Student: The target is the SseB protein N-terminal domain-containing protein from Kibdelosporangium, possibly just one domain of it: MVAAFRRATVYAERHDTAIPMRDYPAGQGLWLPVYSSLAEMARSLGRECAFFSLSGADLLDDLVPCLTRAHGRIIAVMLDPDSAHAMAFPPVRGIVPDDIAVSGGGR

The starting design is an 84-residue minibinder: MSFAEIAREVLAENMGISAEDILMAEEIEEHVAVAFEKEANGRKVVLNYLVPIPGGSSDMEALREEFKRRLRRALRRLIEEPER

Predicted starting complex, target first:
Amino acid sequence: MVAAFRRATVYAERHDTAIPMRDYPAGQGLWLPVYSSLAEMARSLGRECAFFSLSGADLLDDLVPCLTRAHGRIIAVMLDPDSAHAMAFPPVRGIVPDDIAVSGGGR
Amino acid sequence: MSFAEIAREVLAENMGISAEDILMAEEIEEHVAVAFEKEANGRKVVLNYLVPIPGGSSDMEALREEFKRRLRRALRRLIEEPER
């Protein structure tokens, strides 16, 4: 699943220079919504928006670490929120670089 | 005239985006997806928008005008927010 995601192109909302993320209650972290296609994005948002695209690999290896450092918060990726096939990519070993991974048991 | 063609027209007439700088204008899931190049901060960047297509009327002229309004609204932040 992760390997296929890393090879795919995903789409994300952009608001000027910022990337909208959803806050969890009680400061548990942030969710970064991403979409597997423009069709999924259109269905989920249903409103006008600006967007950008990147590979899943660049998202996990570059963007998430950058946002994590900028916000000082853990960030999980949510693929195709509001769909029946929504999937989360938590910031753990094997998904994101080790230097920002959480819950990193020796596995 | 399709909503995608209307989007190209709005980009050209209201934004001054030449046809060669428009990378995409396609209908997707009752939206138009547009991508185009525009100069920002001394360099060209690619800008992408999804804009919902209106419905609920048999008056196509009214739907086209509503779509133009939506598209211009989505683009207005780009026009109204120069580098600061």

Where do they meet?

Tutor: The binder's third strand pairs with the target's strand around C49 to F51. Neighboring binder residues cover the target's helix from L38 to R43 and the loop containing E48. The structures here are computed, so every effect on binding is a prediction.

Student: The first step combines N48I and P52Y. Binder N48 hydrogen-bonds and packs with target F51, while P52 rests against target R47 and E48. What happens?

Tutor: A large predicted loss, with no reliable placement of the binder. Either replacement could disturb the strand pairing.

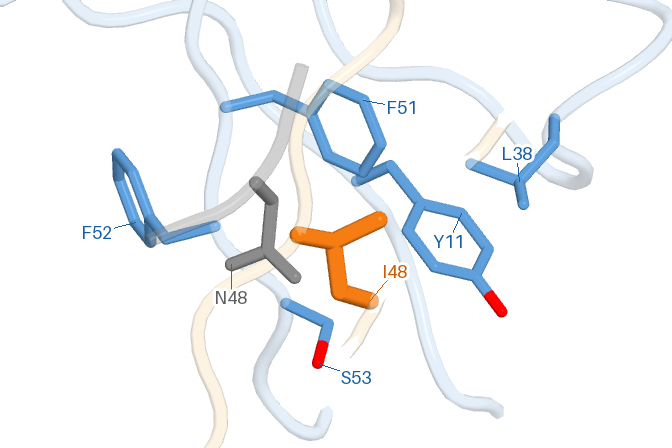
N48I near target F51, F52 and S53, with the old side chain gray, the new one orange and target residues blue. Only one of the repeated predictions is pictured each time, with dashes for its possible hydrogen bonds; only those that persist from model to model count as bonds in the text.

Student: What about H31Y with V51M? H31, on the second strand, touches target A42 and G46; V51 grazes target E48.

Tutor: Predicted binding is about unchanged. Y31 hydrogen-bonds to the target backbone, and M51 and Y49 engage target E48. Binder R73 loses its salt bridge there, perhaps offsetting these additions.

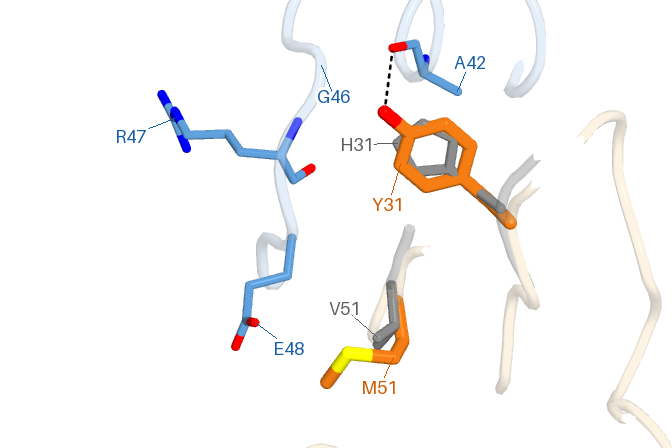
H31Y and V51M with target A42, G46, R47 and E48.

Student: And H31Y with E29D and K38R? Binder loop residue E29 touches target A39 and salt-bridges to R43; K38 has no steady contact.

Tutor: This is predicted to bind more weakly, and its position is uncertain. The shorter aspartate might reach R43 poorly, but no replacement is isolated.

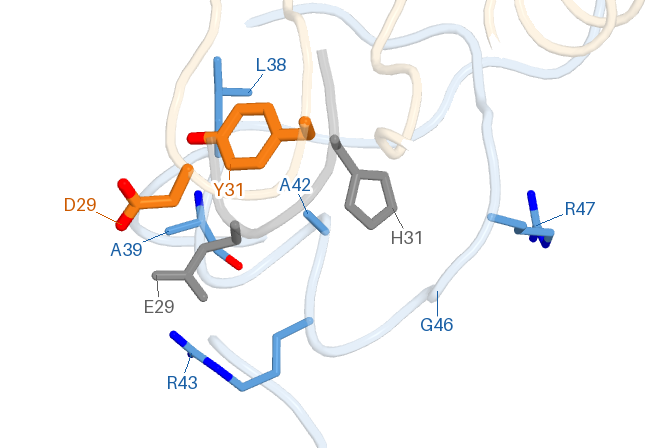
H31Y and E29D near target A39, A42, R43 and G46.

Student: Next come L47F, Y49R and L50A, on the third strand. L47 makes no lasting contact, Y49 touches target A50, and L50 lies against target M41, A42, C49 and F51.

Tutor: The predicted loss is large, and no dependable complex emerges. Alanine plausibly leaves a hydrophobic patch unfilled, though the other replacements may contribute.

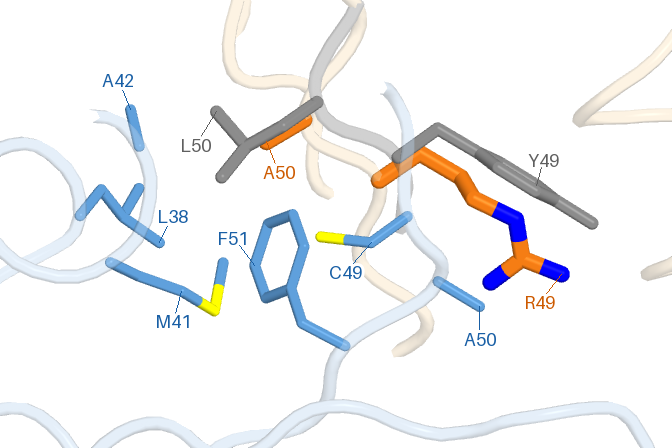
L50A and Y49R near target M41, A42, C49, A50 and F51.

Student: How does I28L fare? This first-strand isoleucine packs against target L38 and A39.

Tutor: It is predicted to bind far more weakly, with no convincing arrangement. Leucine is equally large, so shape may matter: isoleucine branches nearer the backbone, which suits strands.

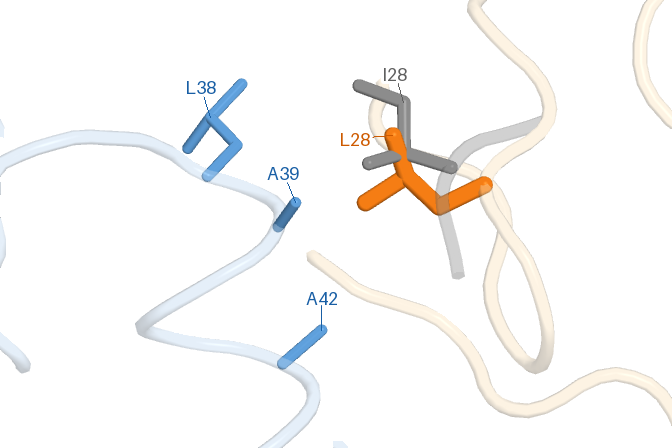
I28L beside target L38, A39 and A42.

Student: E29K reverses the charge that pairs with target R43. The result?

Tutor: A predicted loss. K29 touches only target A39, and probably repels the positive R43.

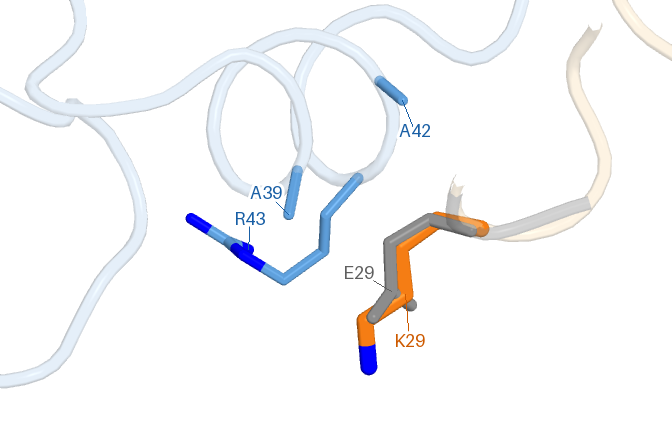
E29K beside target A39, A42 and R43.

Student: Take L50I, V51P and R70L. L50 also pairs its backbone with target C49, while V51 and the helix residue R70 brush target E48.

Tutor: Together they bring a large predicted loss and leave the docking unresolved. Proline is a suspect, since it lacks a backbone NH and can distort a strand.

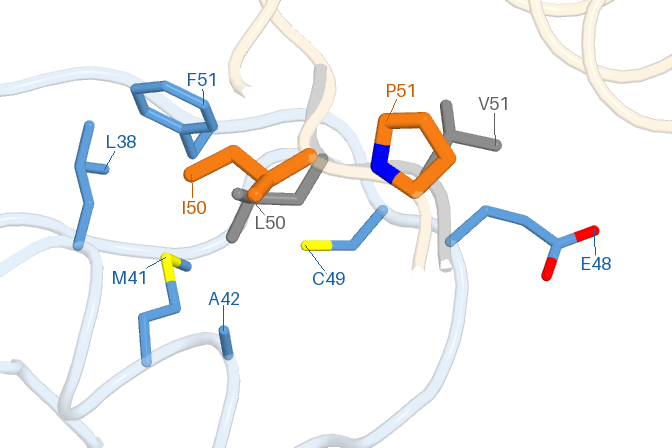
L50I and V51P, laid onto the earlier design's pose, near target M41, E48, C49 and F51.

Student: What if E29L removes the charge facing target R43?

Tutor: There is no clear predicted change. L29 packs against target A39 and R43, and binder Y49 gains a hydrogen bond to target E48. The salt bridge seems dispensable, suggesting that lysine's trouble is its positive charge.

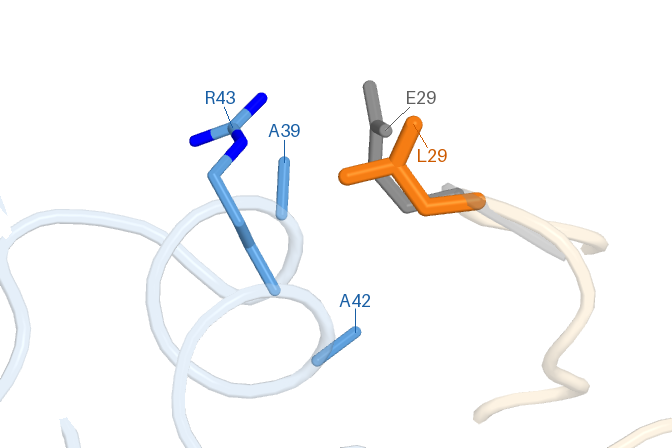
E29L with target A39, A42 and R43.

Student: And N48G with Y49R, where the old side chains touch target F51 and A50?

Tutor: Predicted binding stays about level. Glycine keeps the backbone pairing but gives up the side-chain contacts with F51, while R49 forms a salt bridge with target E48. These may cancel. The starting sequence remains the best design so far.

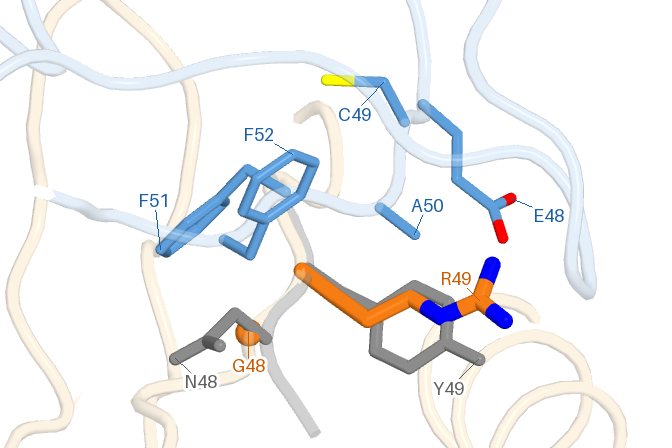
N48G and Y49R along target E48 to F52.

Student: Now N48Q and E81Y. N48 contacts target F51, and E81, in the binder's tail, sits near the like-charged target D16.

Tutor: A predicted gain, and both are carried forward. Q48 keeps the backbone pairing and packing with F51, though it loses the extra hydrogen bond. Y81 has no steady contact, while Y49 hydrogen-bonds to target E48. Glutamine's length or relief of repulsion could help; this step cannot separate them.

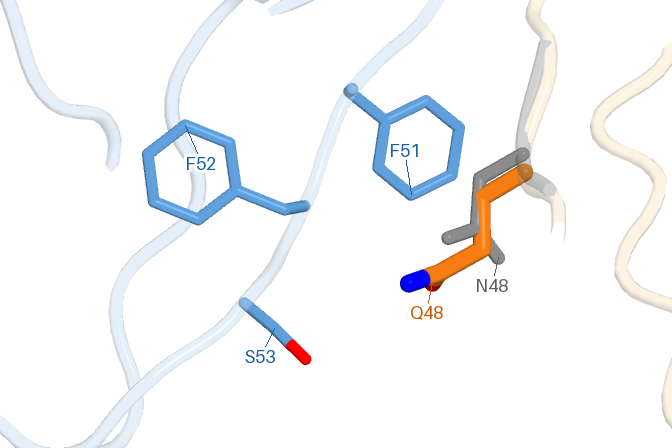
N48Q beside target F51, F52 and S53.

Student: On that design, what about H31Q and Y49L? H31 touches target A42 and G46 and hydrogen-bonds to R47's backbone; Y49 lies along target E48 to A50.

Tutor: The pair is predicted to bind more weakly. Q31 retains contact only with A42, and L49 only with A50. Both rings probably cover more surface than their replacements.

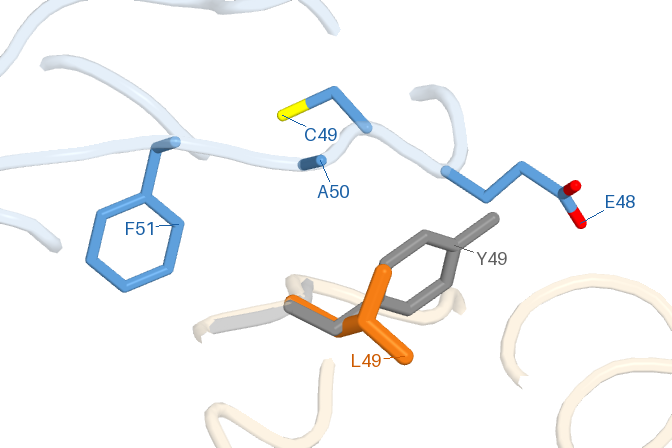
Y49L beside target E48, C49, A50 and F51.

Student: And H31N alone, at that spot by target A42, G46 and R47?

Tutor: It gives a predicted loss. N31 touches only A42, apparently too small to span the helix end and the loop.

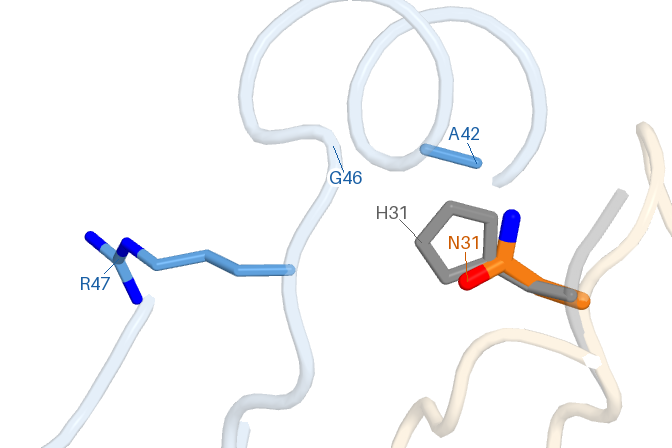
H31N with target A42, G46 and R47.

Student: What does L50I do by itself? Here L50 packs against target M41, C49 and F51.

Tutor: It is predicted to bind more tightly, making the new best design so far. I50 keeps those contacts, while binder V51 and R70 settle against target E48. Isoleucine's preference for strands may help. This also points toward V51P or R70L in the earlier triple's predicted loss.

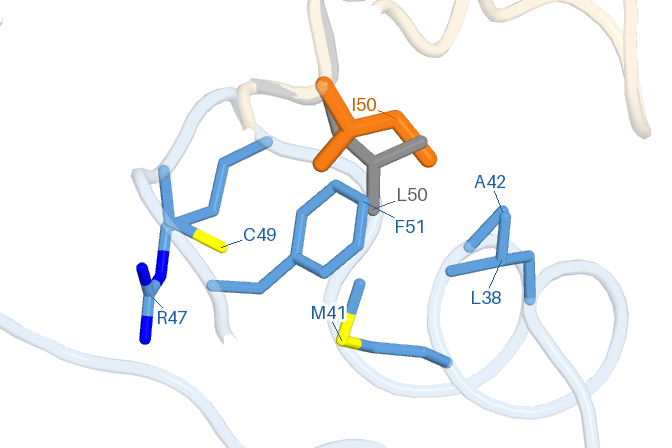
L50I among target M41, A42, C49 and F51.

Student: Y81E restores glutamate where tyrosine only skims target R14 and D16. Does it matter?

Tutor: Predicted binding hardly moves, so Y81 stays. E81 forms a salt bridge with R14 but approaches the negative D16, possibly an even trade. That hints that N48Q drives the earlier paired gain.

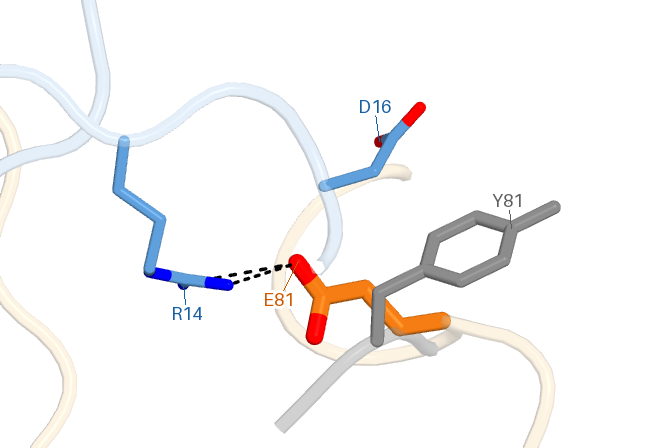
Y81E with target R14 and D16.

Student: Consider V34I, Q48D and Y49F. V34 grazes target F51, Q48 packs against it, and Y49 hydrogen-bonds to target E48.

Tutor: The outcome is a large predicted loss, with no trustworthy binding geometry. Aspartate puts a charge beside an aromatic ring and phenylalanine lacks tyrosine's hydroxyl, but the cause remains uncertain.

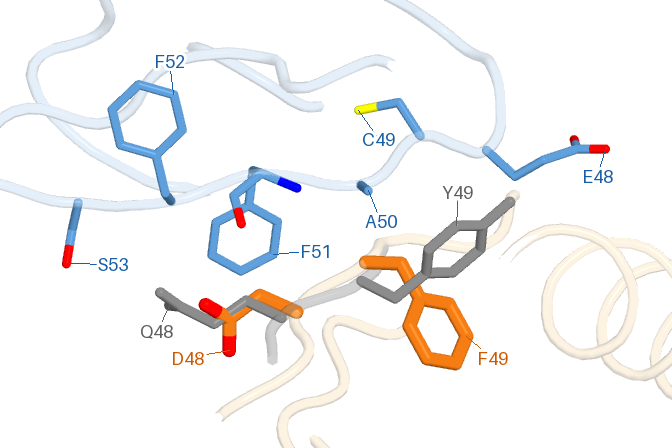
Q48D and Y49F along target E48 to S53.

Student: How about I50L, V51M and Y81E? I50 touches target M41, C49 and F51, V51 touches target E48, and Y81 skims target R14 and D16.

Tutor: This is predicted to bind more tightly, and all three are kept. L50 adds target A42, M51 packs against E48, and E81 bridges to R14, although some peripheral contacts disappear. Methionine's reach may help, but its earlier pairing with H31Y brings no predicted gain, so context may matter.

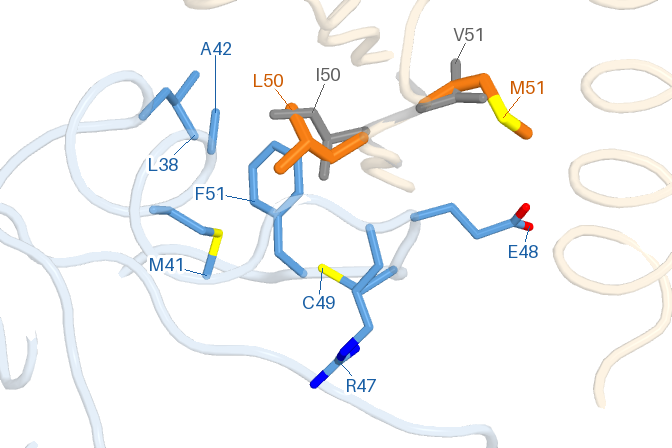
I50L and V51M near target M41, A42, E48, C49 and F51.

Student: Which design is best overall?

Tutor: The one from that step: MSFAEIAREVLAENMGISAEDILMAEEIEEHVAVAFEKEANGRKVVLQYLMPIPGGSSDMEALREEFKRRLRRALRRLIEEPER

It differs from the start only by N48Q and V51M, yet shows a large predicted gain and a confidently modeled interface.

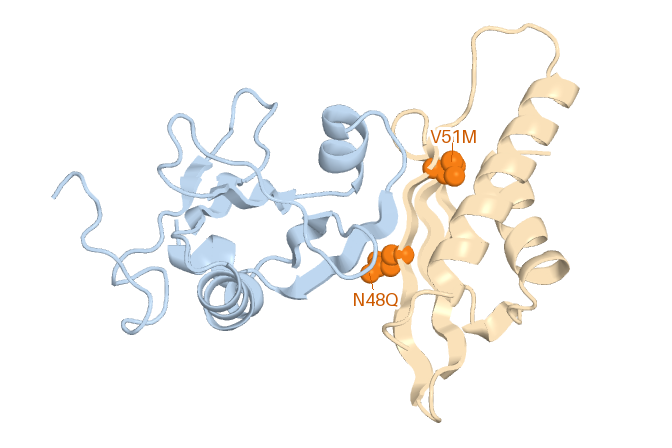
The final complex, with the target pale blue, the binder pale orange and side chains differing from the start as orange spheres.

Student: So what does this target want from a binder?

Tutor: The predictions favor a strand whose positions 48 and 50 pair with the backbone of target F51 and C49. Glutamine suits binder position 48, and leucine or isoleucine at 50 covers the hydrophobic patch around target M41. Binder Y49, M51 and P52 line target E48. Against the target's helix, the predictions favor isoleucine at binder position 28 and a ring such as histidine at 31, while 29 accepts glutamate or leucine.

They disfavor leucine at 28, lysine at 29 and asparagine at 31. Alanine at 50, proline at 51, and aspartate or isoleucine at 48 also look risky, though each appears only alongside other replacements.